Target: TonB family C-terminal domain-containing protein from Cytophagaceae

Target sequence: MVPQRRNGAFPNARLALSISTLLIGLLMACSQRSLPTQSSQTDYQAAIDEEVFTVVEVPPGFPGGNAGLSSYLRENLRYPEAAIKAKVQGKVFVSFLVTKEGTIRNVAILKGFGYGINEEAIRLIQAMPNWIPGRQSGHPVNVKYNLVVPFDY

Starting minibinder: SAELLRLAREIRDLLRRQGRLSKEVIQQFILDLEAAIYEAEMQGEDTEGYEEALEPLRDAMDAGESEDELNKILEEALRDVIEYDEGQ

Folding the sequences together gives this model.
Amino acid sequence: MVPQRRNGAFPNARLALSISTLLIGLLMACSQRSLPTQSSQTDYQAAIDEEVFTVVEVPPGFPGGNAGLSSYLRENLRYPEAAIKAKVQGKVFVSFLVTKEGTIRNVAILKGFGYGINEEAIRLIQAMPNWIPGRQSGHPVNVKYNLVVPFDY
Amino acid sequence: SAELLRLAREIRDLLRRQGRLSKEVIQQFILDLEAAIYEAEMQGEDTEGYEEALEPLRDAMDAGESEDELNKILEEALRDVIEYDEGQ
Repeated sequence: MVPQRRNGAFPNARLALSISTLLIGLLMACSQRSLPTQSSQTDYQAAIDEEVFTVVEVPPGFPGGNAGLSSYLRENLRYPEAAIKAKVQGKVFVSFLVTKEGTIRNVAILKGFGYGINEEAIRLIQAMPNWIPGRQSGHPVNVKYNLVVPFDY
Repeated sequence: SAELLRLAREIRDLLRRQGRLSKEVIQQFILDLEAAIYEAEMQGEDTEGYEEALEPLRDAMDAGESEDELNKILEEALRDVIEYDEGQ
């Protein structure tokens, strides 16, 4: 396993200390073989804090629950004129991140259509109010969420 | 598919810990499984067995079955998804 040592700011003020660290490494009879760098420990903690869940104990929620979500979609969906003319209907599968703060990020179309439908689905999701974040073990967490947006006229 | 199997196992484990799930949560998991099946299909997998495993659950949700019945059918559907994937 190759350790991740991509610290652009790894300090060469520790060059004098790095010489000592190199010598200490050579003299480590009873000490740890390596001191994990602060960036390695920081990367581990950052990875835990940035974890994205799919299945959680308490899922994220739209304000007002499913009824609020249904009302939002009904009231805000703008059926593209090109899709009406082409008589295109269907369900768009959208994926997005609900952050532990309730914000929406990383909106992507999983399954969609042409004729402006994908663009409208993205706009619709991006225009949503903040969600109630999901929770795991009593803490708010980042959750990947999937939603079906029906385009029926 | 490794993603679909992981998802099904995570849902099963949650169901076992909580004992039962609300209709709203079950509906969301149906969508999550459908999305994972679609992604597997786009990667060239044969997904017919997954679709068949989920059909009773989708049908029960559409029919407005009770929450007790939906939880029972969900557990069965998850078992069938896992068994199909492991038998590939």

All structures and binding effects described here are in silico predictions, not measurements.

## Variant 1

What does Glu10Val, in the binder's first helix, do to the starting design?

Prediction: Computed affinity falls sharply. Glu10 lies against Val55 in a target loop, but with valine the binder cannot be placed reliably. A short, branched side chain may lack glutamate's reach and suit the helix less well. The starting design remains the incumbent, the best so far.

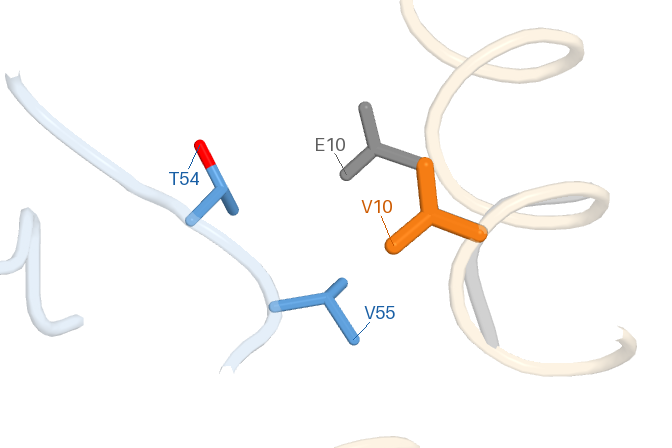
Glu10Val laid onto the earlier pose near target Thr54 and Val55, with the old side chain gray, the new one orange and target residues blue. Throughout, dashed lines are the polar contacts of just the one model drawn; the discussion ignores those that don't recur across predictions.

## Variant 2

How does the binder fare with Leu7Asn + Glu24Tyr?

Prediction: The pair is predicted to be highly damaging. In the incumbent, Leu7 rests on target Thr54, while Glu24, in helix 2, only grazes target Asn66. The variant has no dependable binding mode. Lost nonpolar contact at 7 or added bulk at 24 could be responsible.

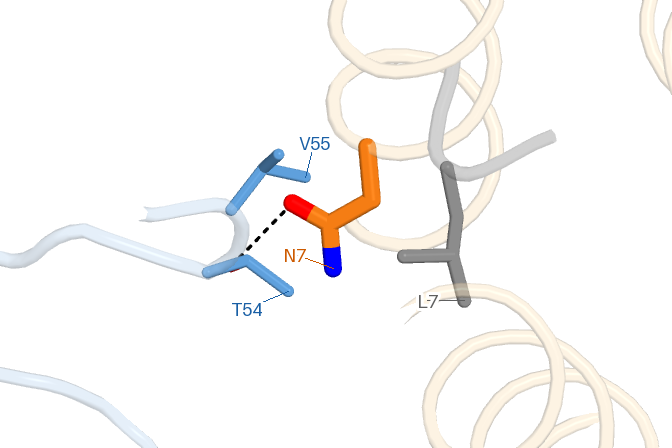
Leu7Asn beside target Thr54 and Val55.

## Variant 3

What follows from Glu24Asp + Ala35Pro, both in helix 2?

Prediction: Modelled affinity decreases. Asp24 turns a marginal contact with target Asn66 into a hydrogen bond. Ala35 only skims target Leu110 and Asn146, whereas Pro35 presses on Phe93 and Leu110. However, binder Tyr38 loses Leu110, and proline, lacking a backbone NH, may strain the helix.

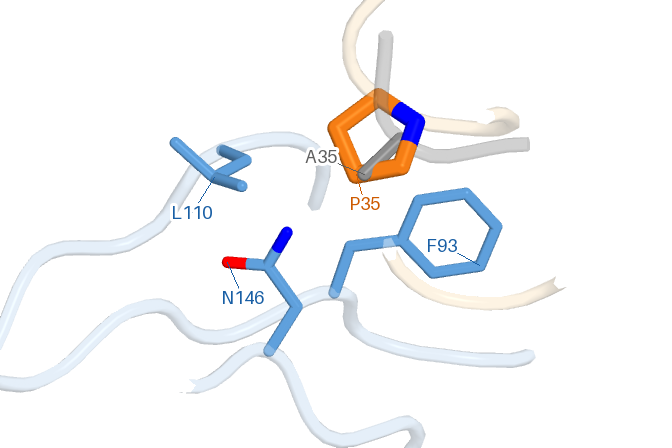
Ala35Pro with target Phe93, Leu110 and Asn146.

## Variant 4

What is the effect of Ala35Asp alone?

Prediction: This variant comes out behind in the prediction. Asp35 and binder Asp32 both gain salt bridges to target Lys144. Meanwhile, binder Leu31 leaves target Val148, and Tyr38 leaves target Leu110 and Lys111. The new charge pairs apparently do not repay the lost packing on the target's strands.

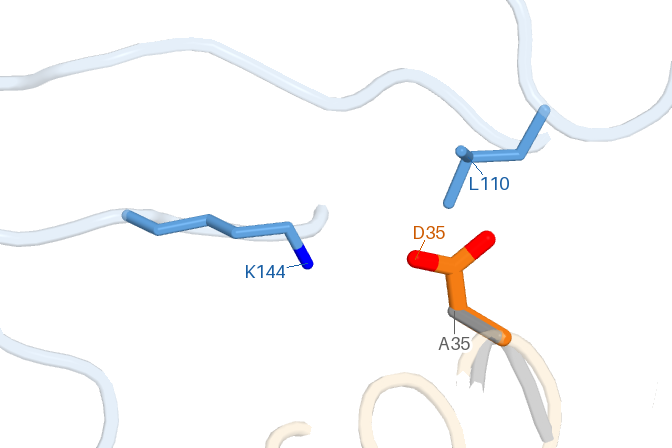
Ala35Asp near target Leu110 and Lys144, with the old binder laid onto the new pose.

## Variant 5

How does helix 2 respond to Phe29Ile + Tyr38His?

Prediction: Predicted affinity is lower. Ile29 does not keep phenylalanine's contact with target Val55, although binder Ile11 now leans on that residue. His38 retains tyrosine's contact with target Lys111 but trades packing against Leu110 for a hydrogen bond to its backbone. Both mutations shrink a large aromatic side chain, and either could account for the loss.

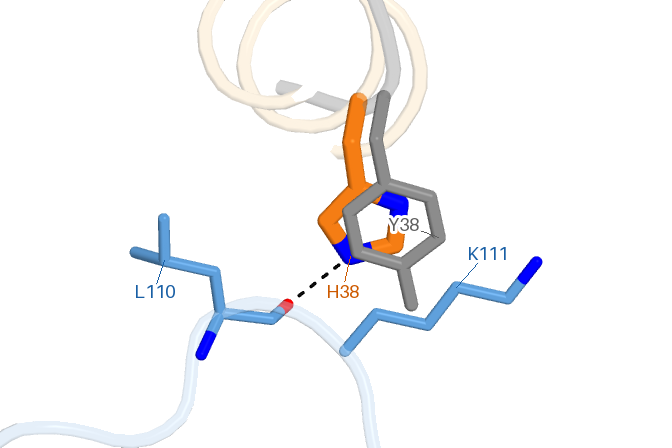
Tyr38His next to target Leu110 and Lys111.

## Variant 6

Where does Leu7Glu + Phe29Leu leave the design?

Prediction: It trails the incumbent in predicted affinity. Glu7 still touches target Thr54, but Leu29 loses target Val55, the binder shifts, and its Ile11 again takes up contact with Val55. Neither aliphatic replacement at 29 holds that contact, which suggests the ring's reach matters, though neither was tested alone.

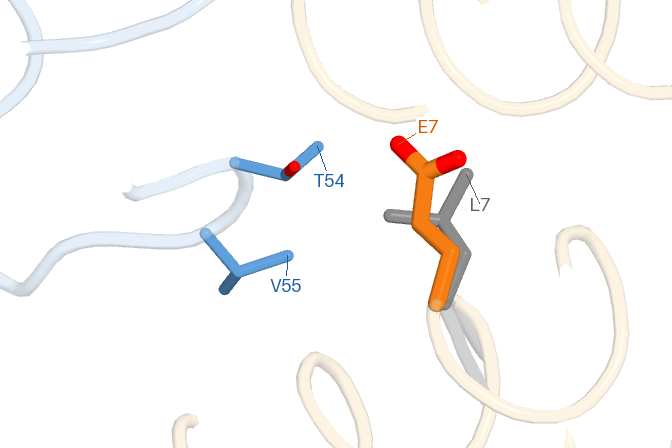
Leu7Glu beside target Thr54 and Val55.

## Variant 7

What happens with Leu14Arg + Asp32Ala, one in each of the first two helices?

Prediction: Computed affinity decreases steeply, and the binder's position becomes uncertain. In the incumbent, Leu14 covers target Val55, Val56 and Glu57, and Asp32 hydrogen-bonds to target Asn146. Alanine cannot make that side-chain bond, and arginine's broad charged tip may fit the loop poorly. The two effects cannot be separated.

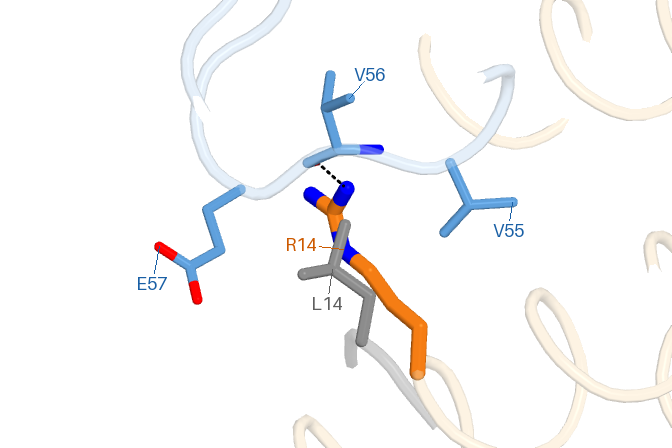
Leu14Arg against target Val55, Val56 and Glu57.

## Variant 8

How does Glu10Ile + Leu14Gln, a turn apart in helix 1, compare?

Prediction: It comes out far behind in the prediction. Both original residues touch target Val55, and without them no convincing complex emerges. Isoleucine, like valine, branches next to the backbone, so position 10 may dislike that shape. Glutamine's own contribution is unresolved.

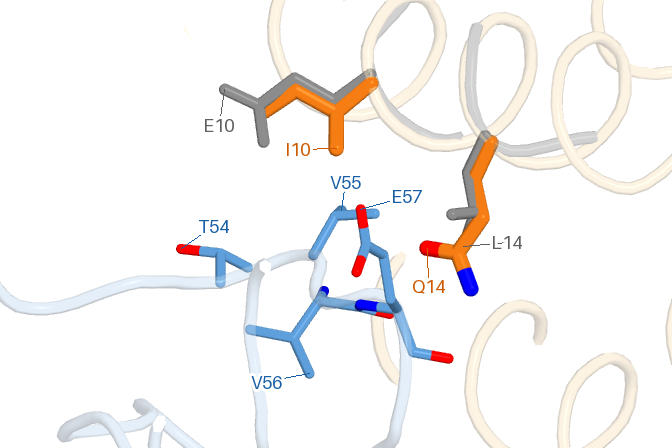
Leu14Gln and Glu10Ile laid onto the earlier pose, along target Thr54, Val55, Val56 and Glu57.

## Variant 9

What comes of Ile11Leu + Gln18Asn, also in helix 1?

Prediction: Predicted affinity is much lower. In the incumbent, Ile11 just brushes target Val55, and Gln18 hydrogen-bonds to the backbone of target Glu57. The variant cannot be positioned with confidence. Asparagine may be too short for that bond, or leucine may alter the packing between the binder's helices.

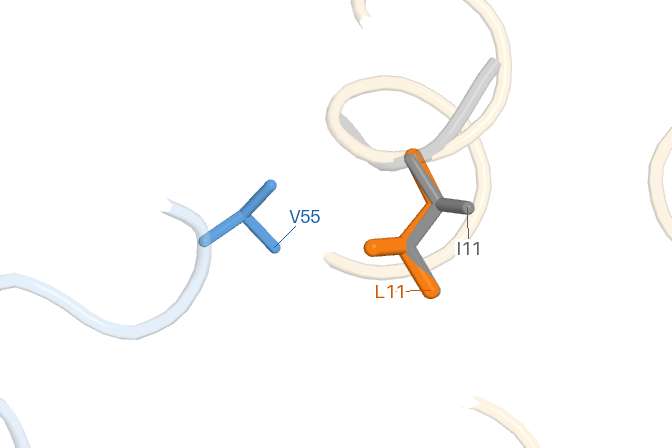
Ile11Leu laid onto the earlier pose near target Val55.

## Variant 10

What does Leu7Ala + Ala35Thr do at the interface?

Prediction: The combination is predicted to be damaging. Ala7 gives up target Thr54 and scarcely reaches Val55, which binder Ile11 now contacts. Thr35 sits more closely against target Leu110 and Asn146 than alanine does. Every replacement tried at 35 adds contacts in a design predicted to be weaker, hinting that this site suits a small residue.

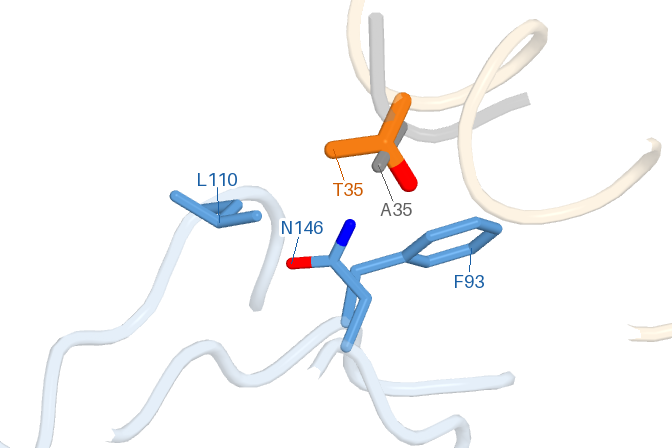
Ala35Thr with target Phe93, Leu110 and Asn146.

## Variant 11

How does the design fare with Leu14Lys + Glu67Ala, in helices 1 and 4?

Prediction: Modelled affinity rises. Lys14 keeps leucine's contact with target Val55 and replaces packing on Val56 and Glu57 with a hydrogen bond to the Val56 backbone. Lysine's slender chain and terminal amine plausibly suit a loop offering both nonpolar surface and carbonyl oxygens. Binder Tyr38 also moves from target Leu110 to Phe93. Position 67 has no lasting target contact before or after, but this comparison cannot exclude an indirect effect. Both mutations pass into the new incumbent.

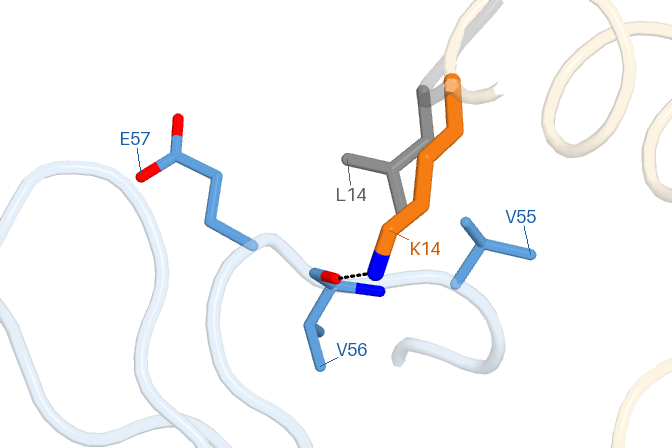
Leu14Lys against target Val55, Val56 and Glu57.

## Variant 12

What results from adding Glu41Gln + Gln43Glu in helix 2?

Prediction: The exchange is predicted to be advantageous. Neither position holds a contact with the target, before or after, and net charge is unchanged. Binder Tyr38 regains target Leu110, but the contacts do not otherwise explain the gain. Both mutations are carried forward.

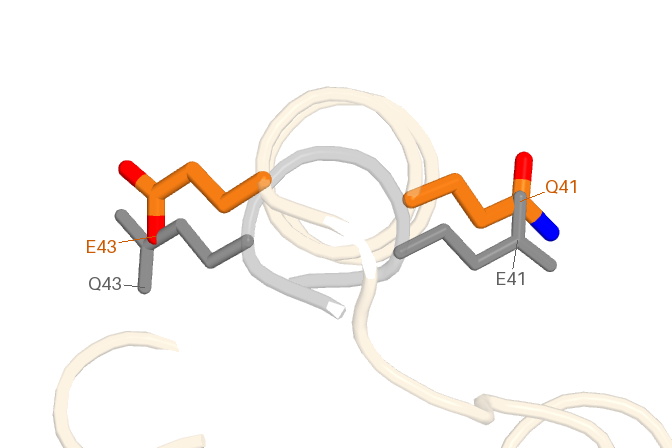
Glu41Gln and Gln43Glu, with no target residue close enough to be drawn.

## Variant 13

What if Lys14Leu restores the original residue in this incumbent?

Prediction: Computed affinity falls a long way. Leu14 touches target Val55 and Glu57 but cannot form lysine's hydrogen bond to the Val56 backbone. In helix 2, binder Ala35 loses target Asn146 and Tyr38 loses target Phe93. This single mutation isolates the value of Lys14 in this background and suggests that its hold on the loop helps seat the other helix. Lysine stays.

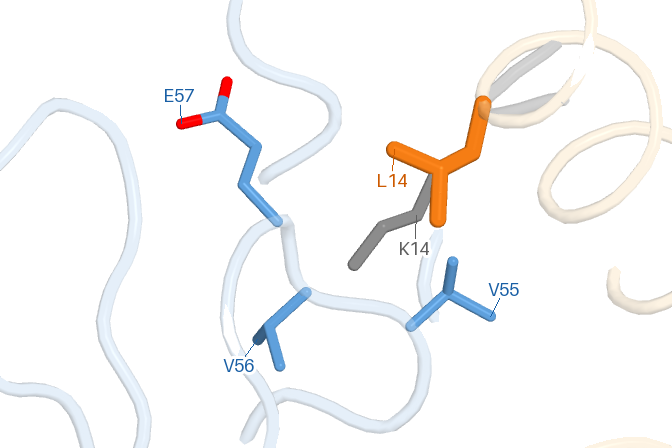
Lys14Leu by target Val55, Val56 and Glu57, with the old binder laid onto the new pose.

## Variant 14

How does Leu31His + Glu34Asp, in the middle of helix 2, turn out?

Prediction: Predicted affinity is far lower, with no trustworthy placement of the binder. In the incumbent, Leu31 nestles against target Phe93, Asn146, Leu147 and Val148, while Glu34 lightly touches Phe93. A polar ring probably suits this largely hydrophobic patch poorly, although aspartate, shorter and less helix-friendly than glutamate, may share the blame.

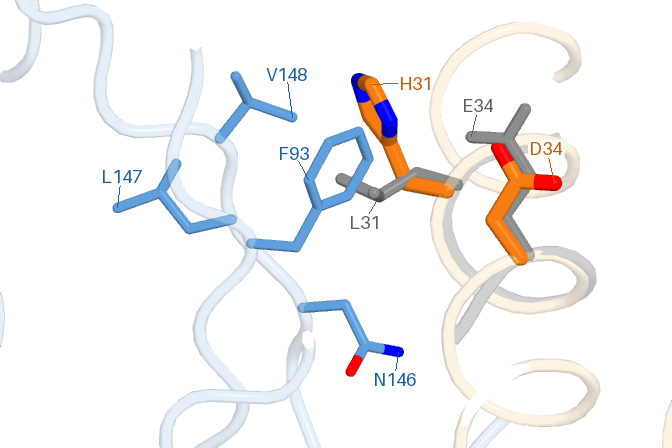
Leu31His and Glu34Asp laid onto the earlier pose, facing target Phe93, Asn146, Leu147 and Val148.

## Variant 15

What does Leu31Val do by itself?

Prediction: Modelled affinity increases. Val31 keeps leucine's contacts with target Phe93, Asn146 and Val148, and drops the one with Leu147. A compact hydrophobic residue may let the helix settle more comfortably on the strands, though the contacts alone do not show why. Val31 joins the incumbent.

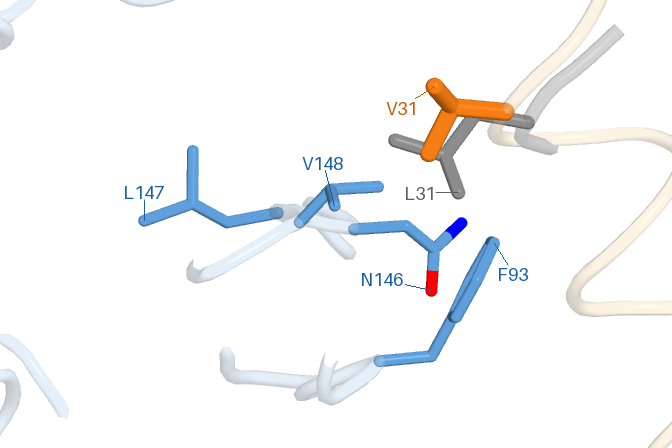
Leu31Val facing target Phe93, Asn146, Leu147 and Val148.

## Variant 16

What is the outcome of Gln28Tyr + Glu39Trp, both in helix 2?

Prediction: These mutations are predicted to be severely damaging. In the incumbent, Gln28 lies against target Tyr145 and hydrogen-bonds both to it and to the Asn146 backbone. Glu39 rests on target Leu110 and forms a salt bridge with Lys144. With the aromatic replacements, no reliable complex is found. Tyrosine probably cannot reproduce the amide's bonding, and tryptophan removes the charge partner, so either could be decisive.

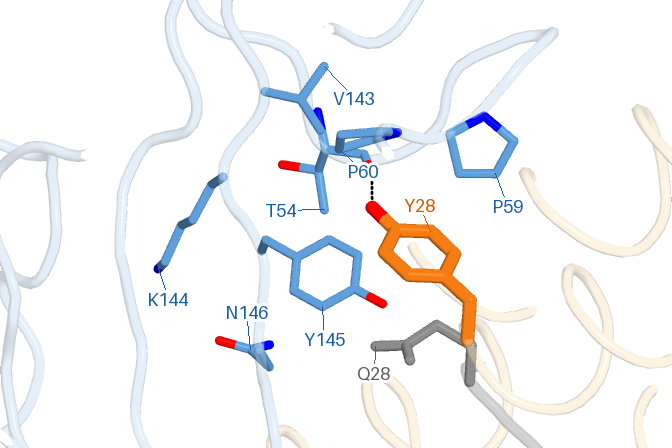
Gln28Tyr among target residues including Thr54, Lys144, Tyr145 and Asn146.

## The resulting design

Variant 15 is the best overall, carrying Leu14Lys + Leu31Val + Glu41Gln + Gln43Glu + Glu67Ala. Its predicted affinity is far higher than the starting design's, and its interface is modelled with confidence.

Final sequence: SAELLRLAREIRDKLRRQGRLSKEVIQQFIVDLEAAIYEAQMEGEDTEGYEEALEPLRDAMDAGESADELNKILEEALRDVIEYDEGQ

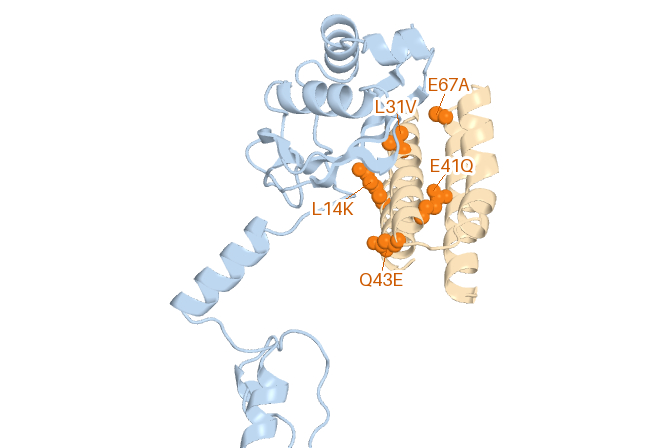
The whole final complex, with the target pale blue, the binder pale orange and side chains that differ from the start as orange spheres.

## What this target wants

Along the target's Thr54 to Glu57 loop, the predictions favor side chains with reach: binder Leu7 on Thr54, and Glu10 and aromatic Phe29 on Val55. The clearest preference is for lysine at 14, which in the final model lies on Val55 and hydrogen-bonds to the backbones of Val56 and Glu57.

On the target's strands, they favor compact, hydrophobic Val31 against Phe93, Asn146 and Val148, with small Ala35 beside Asn146. Binder Glu34 and Tyr38 also cover target Phe93, Tyr38 reaches Lys111, and Met42 meets Leu110. The polar anchors are binder Gln28, bonded to target Tyr145 and Asn146, Asp32, bonded to Asn146, and Glu39, paired with Lys144.

The predictions argue against valine at binder position 10, leucine at 14 and aspartate at 35. With less certainty, because the evidence comes from paired mutations, they also discourage shortening 18 or 32, removing the ring at 29, placing a polar ring at 31, and putting bulky aromatics at 28 and 39. An extra salt bridge is not predicted to help when packing on the strands is lost with it.